Editing a nanobody against a Rhizobiaceae minor tail protein

The target is a minor tail protein from Rhizobiaceae, possibly a single domain of it: MSSIKYYVAENGSYLGSWDTNPPSGSIEVPNPPDDARQVWDIAAEEWGAVPAPEPVQTEPVRVACALRVPVVDDVVQVIGGSYRVAAMMLMDTGTFLAILSENLGETAPYLIPNNGVSIEITEWGGDYAMLEIRDHAGGTLITPASFGFSLYSV

The starting nanobody, numbered sequentially along its chain: QVQLVESGGGLVQPGGSLRLSCAASGFTLPVVAMAWFRQAPGKEREGVSWLIITGGGTTYVDSVKDRFTISRHNANNTVYLQMNMLKPEDTAIYYCAALVVDYDGGVTTAYAYWGQGTQVTVSS

The two are predicted to dock like this:
Amino acid sequence: MSSIKYYVAENGSYLGSWDTNPPSGSIEVPNPPDDARQVWDIAAEEWGAVPAPEPVQTEPVRVACALRVPVVDDVVQVIGGSYRVAAMMLMDTGTFLAILSENLGETAPYLIPNNGVSIEITEWGGDYAMLEIRDHAGGTLITPASFGFSLYSV
Amino acid sequence: QVQLVESGGGLVQPGGSLRLSCAASGFTLPVVAMAWFRQAPGKEREGVSWLIITGGGTTYVDSVKDRFTISRHNANNTVYLQMNMLKPEDTAIYYCAALVVDYDGGVTTAYAYWGQGTQVTVSS
Repeated sequence: MSSIKYYVAENGSYLGSWDTNPPSGSIEVPNPPDDARQVWDIAAEEWGAVPAPEPVQTEPVRVACALRVPVVDDVVQVIGGSYRVAAMMLMDTGTFLAILSENLGETAPYLIPNNGVSIEITEWGGDYAMLEIRDHAGGTLITPASFGFSLYSV
Repeated sequence: QVQLVESGGGLVQPGGSLRLSCAASGFTLPVVAMAWFRQAPGKEREGVSWLIITGGGTTYVDSVKDRFTISRHNANNTVYLQMNMLKPEDTAIYYCAALVVDYDGGVTTAYAYWGQGTQVTVSS
């Protein structure tokens, strides 16, 4: 049986194994790499370092929402379509306390408003958020007649 | 009948300390937070501190952070506000509040019950 031999390109990149007819200009090496991304150092006659693992990428997940939050005479309601928002309270003009039904962890989520106001999390405690609501572009604190938002993991 | 009974207010010199207490009873709906509010003369009532019942989280208005501590005694539904390094601008009527929720047909409505208030005066 013909023996399998291993080859790299002129830049040290691993090409694979052949028993015959390796790629033109390829260089034979004594063994394959442990990881195909390793680069053969021609002068030192050895494989370079194993590359670090690639980072895991995650997509944002909606972790809470309060989609319809009317405010009538300073009474705040959370109407249908809420998820993990147990209650809302108006603290001062444009300042709200959102109470969550469970702790969602130490890292503050993204908040996306579902109407024409600006909503910012000014404090995150895992089971609560302090919110400031402003007219568009982060202007004056306002108490809108209604608002809504979603929270997404980062 | 819901009752919130505050105590511990009084007159204190700047730099002094007070501990407010709020004994709470009579709830028929879930309590989600306990809070302290204050109202200074000529000003609107403002939130001071909150204790979130579900996870035990606490938060404070910026002007009292590191000086005030909210806590509770689990056995007797008493909430405390320890006030240290008191300043004249802390002078106000302090109110205990309980935030309860009513879940009905997919609508969550929050109600607050209030105590009568206790006066805190910080003056030389």

All structures and outcomes here are computed predictions, and none is a measurement.

1. What do the edits T108I and A110S, both in the binder's CDR3 loop, do for the starting design? Prediction: the modelled interaction gets stronger, and this design becomes the current lead. Ile108 keeps threonine's backbone hydrogen bond with target Val78 and adds nonpolar packing against target Val78 and Ala86. Where Ala110 only grazed the target, Ser110 pairs backbones with target Val76 and hydrogen-bonds to the backbone of target Met88. Either edit could account for the gain.

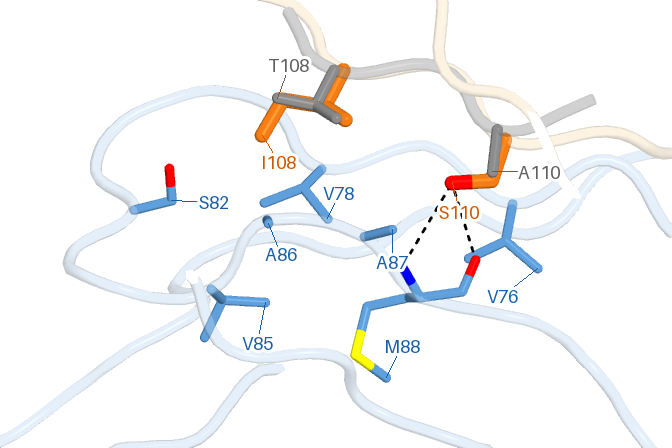
T108I and A110S beside target Val76, Val78, Ala86 and Met88, with old side chains gray, new ones orange and target residues blue. Dashes in these pictures mark polar contacts in a single prediction; the text follows the consensus of the predictions, so the two can differ.

2. How does the binder fare with L99I and S110T in CDR3? Prediction: it comes out ahead, and both edits join the current lead. Binder residue 99 rests against target Met89 as either leucine or isoleucine. Thr110 retains serine's hydrogen bonds and, with its extra methyl group, also packs against target Met88, a plausible source of the improvement. Elsewhere, binder Thr54 gains contact with target Ser101.

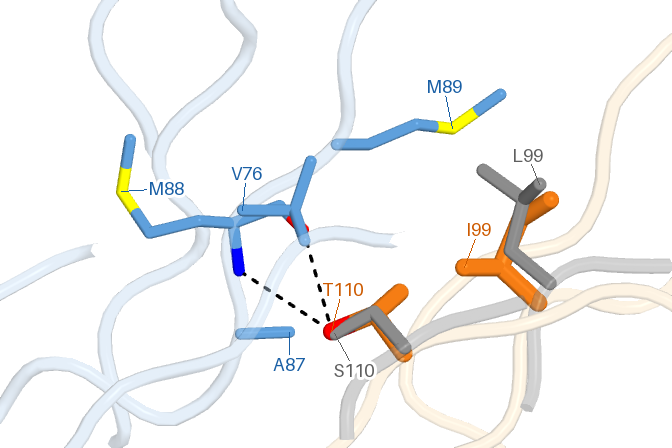
L99I and S110T with target Val76, Ala87, Met88 and Met89.

3. What follows from G57T in CDR2 and A112L in CDR3? Prediction: computed binding is about unchanged, so the current lead stays. Thr57 hydrogen-bonds to target Asp127, as the glycine backbone did, and adds packing against target Tyr128. Leu112 reaches target Met89, where alanine had no lasting contact. However, the backbone hydrogen bonds from binder Gly56 and Thr58 to target Asp127 and Tyr128 disappear, so gains and losses may cancel.

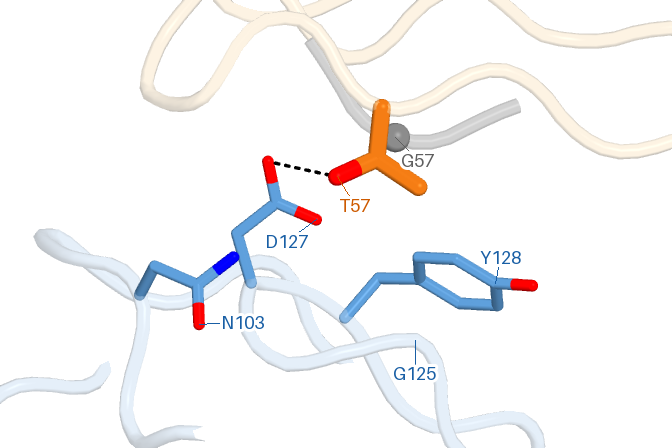
G57T near target Asp127 and Tyr128.

4. Where do the CDR3 edits G105D and T110S leave the design? Prediction: it is expected to bind more weakly than the current lead and is set aside. Binder position 105 has no stable contact as glycine or aspartate. Ser110 keeps the hydrogen bonds but gives up threonine's packing against target Met88, and binder Gly56 loses its bond to target Asp127. This fits a useful role for the threonine methyl, though the added charge could also matter.

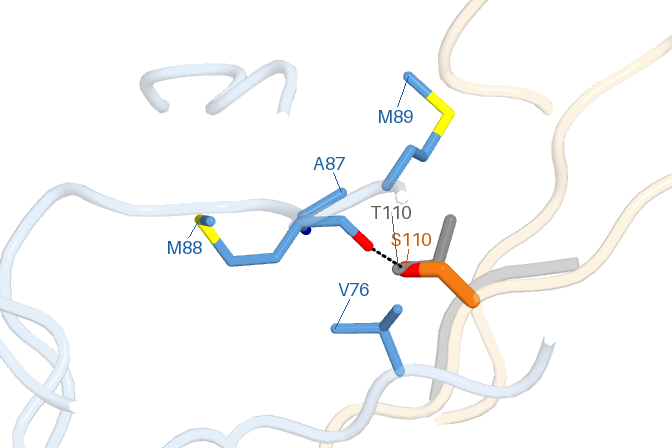
T110S alongside target Val76, Ala87, Met88 and Met89.

5. What is the effect of G55A in CDR2 with I108M in CDR3? Prediction: the calculation disfavors the pair, and neither edit is kept. Ala55 touches target Asp127 but lacks the backbone hydrogen bond that glycine made to it, and binder Thr54 loses contact with target Ser101. Met108 preserves isoleucine's contacts and also reaches target Ala87. The cost may lie in disturbing the glycine-rich CDR2 turn, or in holding a flexible methionine still.

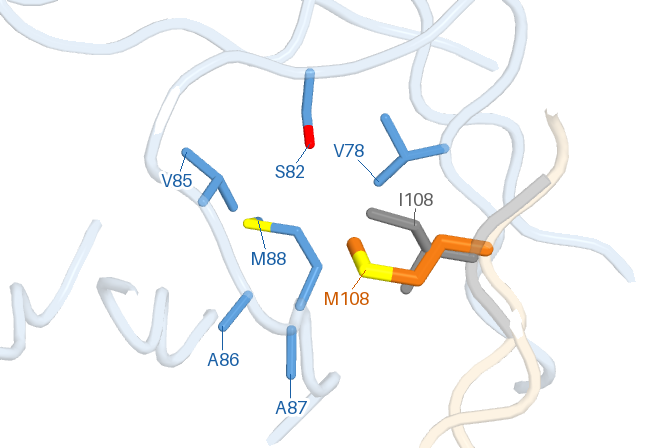
I108M among target Val78, Ala86 and Ala87.

6. How do V107D and I108T, neighbors in CDR3, compare with the current lead? Prediction: the design comes out far behind. Val107 lay against target Gln77 and Ile79. Asp107 loses the Gln77 contact and hydrogen-bonds to the backbone of target Gly80, while bringing a charge beside nonpolar Ile79. Thr108 holds its backbone bond but no longer packs against target Val78 and Ala86. Both edits make a largely hydrophobic contact more polar, which probably explains the drop.

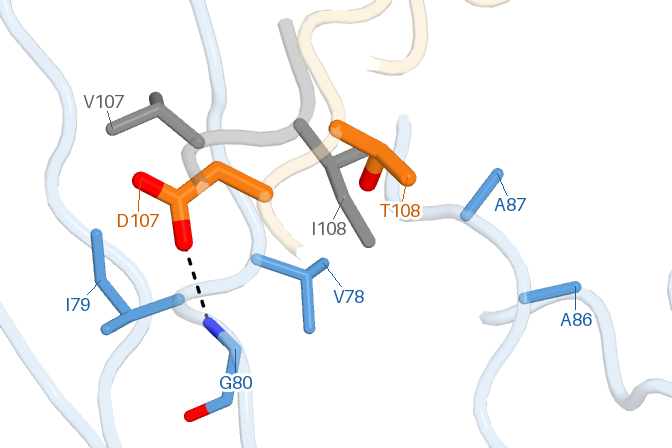
V107D and I108T near target Val78, Ile79, Gly80 and Ala86, with the earlier binder laid onto the new pose.

7. What happens with I52L in CDR2 and T109R in CDR3? Prediction: the modelled interaction gets much weaker, and the current lead stands. Binder Ile52 sat against target Ile99, Asp127 and Tyr128, while Thr109 both touched and hydrogen-bonded to target Gln77. The variant cannot be placed reliably on the target, so its contacts are unknown. Altered branching at 52 or a long, charged side chain at 109 could be responsible.

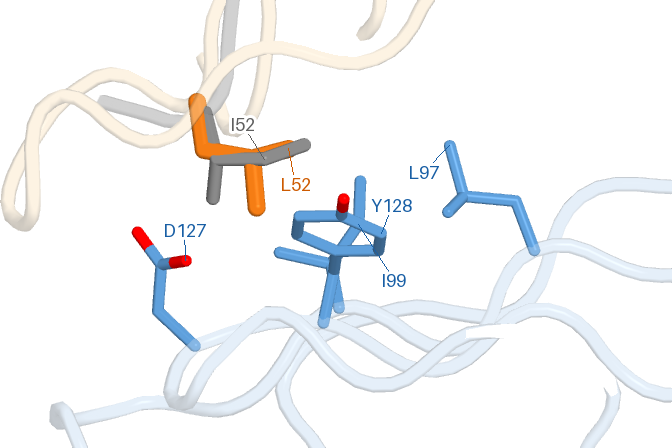
I52L laid onto the earlier design's pose, beside target Leu97, Ile99, Asp127 and Tyr128.

8. What does the calculation make of T58S in CDR2 and I108E in CDR3? Prediction: it strongly disfavors them, and both are dropped. In the current lead, the Thr58 backbone bonds to target Tyr128, and Ile108 covers target Val78 and Ala86. No dependable bound structure emerges for this design. On chemical grounds glutamate is the likelier problem, since placing a charge against nonpolar side chains is costly, whereas serine can still offer a backbone bond.

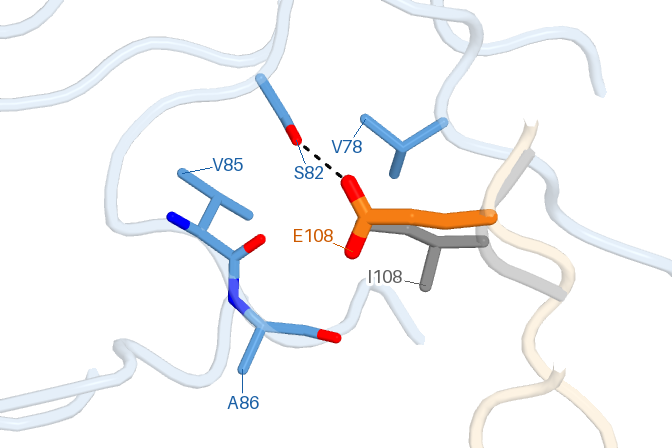
I108E with target Val78, Ser82, Val85 and Ala86.

9. How does a design carrying I52T and I108N do? Prediction: it is expected to bind far more weakly than the current lead. Thr52 keeps contact with target Tyr128 and hydrogen-bonds to target Asp127, but loses target Ile99. Asn108 retains only the backbone bond to target Val78. New backbone bonds form from binder Gly47 and Gly106, while binder Thr54 and Gly56 lose contacts and binder Glu46 nears the like-charged target Asp92. The new hydrogen bonds apparently cannot replace the lost hydrophobic packing.

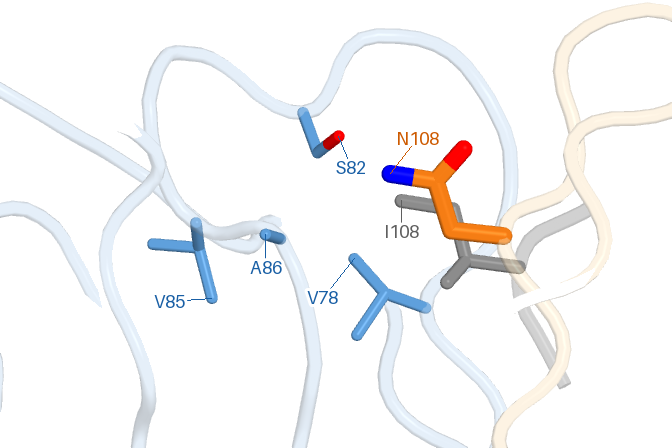
I108N facing target Val78, Ser82, Val85 and Ala86.

10. What comes of combining T58S with T109I? Prediction: the design falls behind in the calculation and is not carried forward. Ser58 preserves the backbone bond to target Tyr128. Ile109 loses the hydrogen bond and packing that threonine had with target Gln77, and merely brushes that strand. Binder Thr54 also loses contact with target Ser101. A small hydroxyl-bearing residue seems a better partner for the glutamine, although T58S may share the blame.

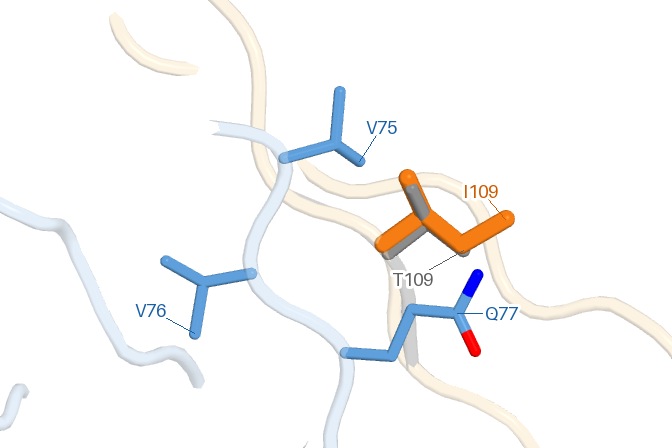
T109I next to target Val75, Val76 and Gln77.

11. What do G55D in CDR2 and G106L in CDR3 change? Prediction: they weaken modelled binding sharply, leaving the current lead in place. Gly55 made a backbone hydrogen bond to target Asp127, whereas Asp55 presses its own negative charge close to that aspartate. Binder Thr54 and Gly56 lose their contacts with target Leu100, Ser101 and Asp127. Leu106, like glycine, only skims target Val78 and Ile79. Charge repulsion that unsettles CDR2 is the most likely reading.

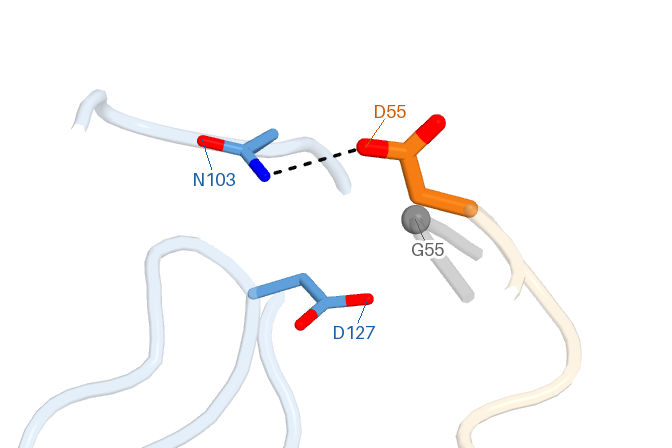
G55D with target Asn103 and Asp127.

12. What if V107D and T109I are made together in CDR3? Prediction: the computed interaction gets weaker, and neither edit is adopted. Asp107 again stays against target Ile79 and trades contact with target Gln77 for a bond to the backbone of target Gly80. Ile109 packs against Gln77 here, but without threonine's hydrogen bond. Binder Thr110 also loses its backbone pairing with target Val76, suggesting that CDR3 lies less securely along this strand.

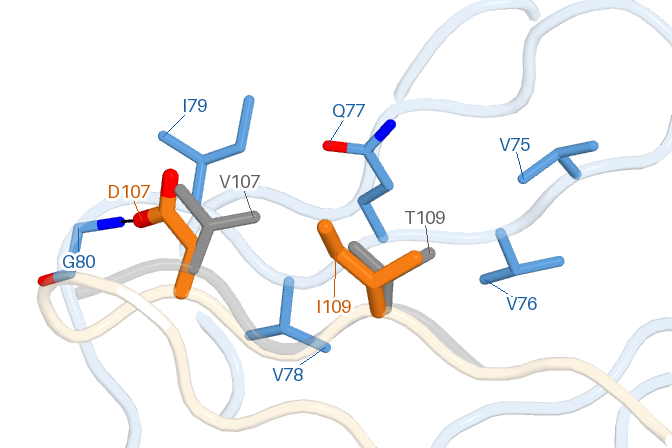
V107D and T109I along the target segment from Val75 to Gly80.

13. How does the binder respond to I108T with T110A? Prediction: it is expected to bind more weakly, so the current lead remains. Both positions return to their starting residues. Thr108 keeps its backbone bond but sheds the packing against target Val78 and Ala86. Ala110 loses the hydrogen bonds to target Val76 and Met88 and makes only glancing contact. A backbone bond regained between binder Gly106 and target Gly80 seems too little to compensate.

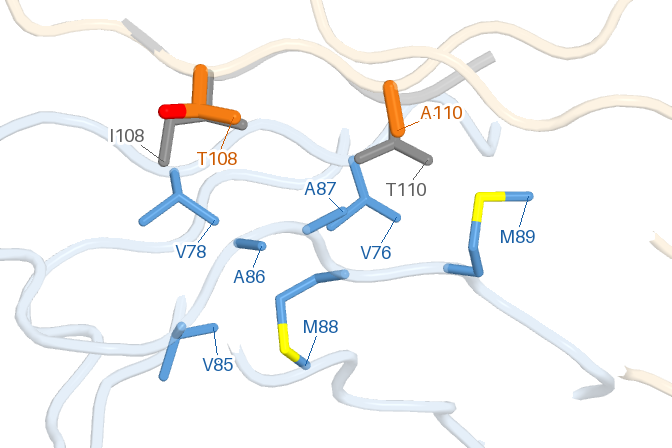
I108T and T110A with target Val76, Val78, Ala86 and Met88.

14. What results from I52H and G57L, both in CDR2? Prediction: the design lands far behind the current lead in the calculation. Ile52 supplied packing against target Ile99, Asp127 and Tyr128, and the Gly57 backbone bonded to that same aspartate. The variant's placement is too uncertain for its contacts to explain the result. A polar ring may fit poorly at 52, and leucine at 57 may crowd or reshape the loop.

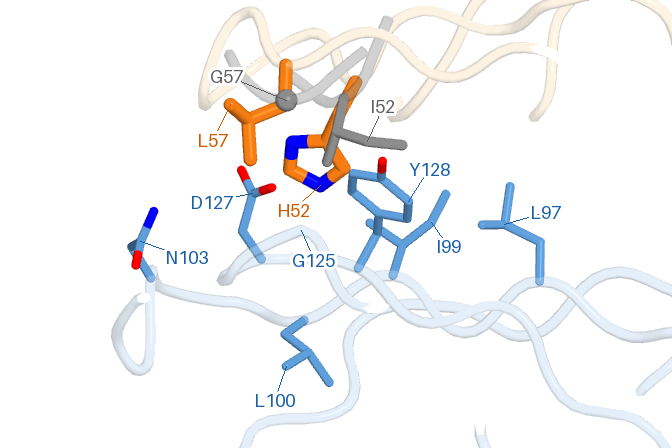
I52H and G57L near target Ile99, Asp127 and Tyr128.

15. Where do W50S in CDR2 and I108L in CDR3 take the design? Prediction: they strengthen modelled binding, and this design becomes the current lead. Leu108 keeps isoleucine's backbone bond and its packing against target Val78 and Ala86. Trp50 lay against target Met91 and Leu97, which Ser50 hardly reaches, but binder Phe37 now packs against Met91 and binder Gly47 pairs with its backbone. Removing the bulky ring may let the framework settle closer, though neither edit is tested alone. The gain comes despite binder Glu46 approaching target Asp92, binder Ile52 leaving target Asp127, and binder Thr54 leaving target Leu100 and Ser101.

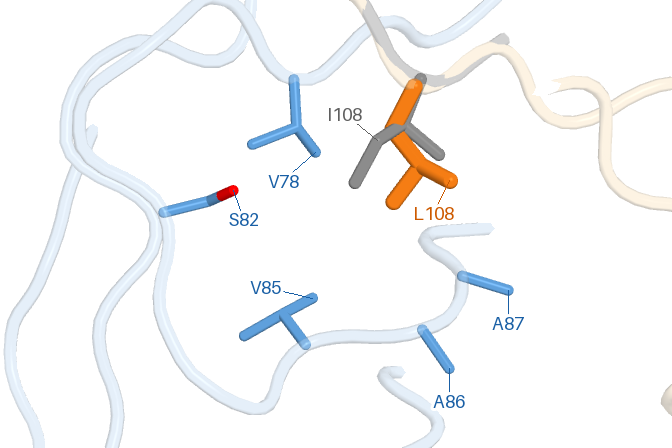
I108L beside target Val78, Val85, Ala86 and Ala87.

Design 15 is the best overall, differing from the start by W50S, L99I, T108L and A110T. It is predicted to bind far more tightly than the starting nanobody, with moderate confidence in the modelled interface.

Its sequence is: QVQLVESGGGLVQPGGSLRLSCAASGFTLPVVAMAWFRQAPGKEREGVSSLIITGGGTTYVDSVKDRFTISRHNANNTVYLQMNMLKPEDTAIYYCAAIVVDYDGGVLTTYAYWGQGTQVTVSS

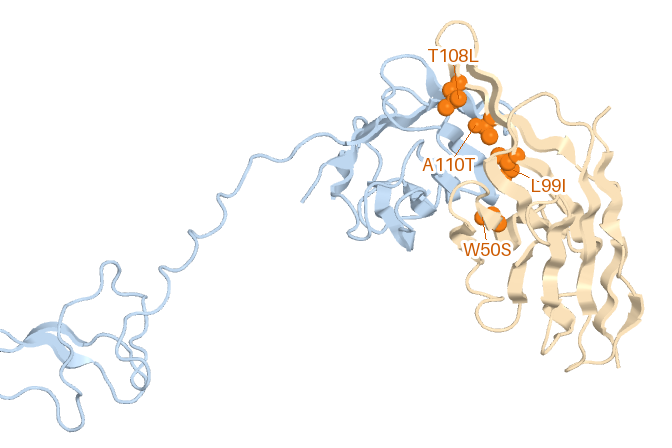
The whole final complex, with the target pale blue, the binder pale orange and side chains that differ from the start as orange spheres.

The predictions favor a binder whose CDR3 pairs its backbone with target Val76 and Val78 and covers the nonpolar surface nearby. Binder position 108 does best with leucine or isoleucine against target Val78 and Ala86. Threonine suits binder position 110, where it combines hydrogen bonding and packing at target Met88. The favored designs also keep Val107 against target Ile79, Thr109 bonded to target Gln77, and an aliphatic residue at 99 against target Met89.

In CDR2, the predictions favor keeping Ile52 against target Ile99 and Tyr128, glycine at 55, and the backbone bond from position 58 to target Tyr128. A small serine at binder position 50, seen only alongside Leu108, goes with framework Phe37 and Gly47 engaging target Met91. Because the edits come in pairs, the cautions are inferences: avoid polar or charged replacements at binder positions 52, 107 and 108, an acidic side chain beside target Asp127, and the loss of the hydroxyl groups at binder positions 109 and 110.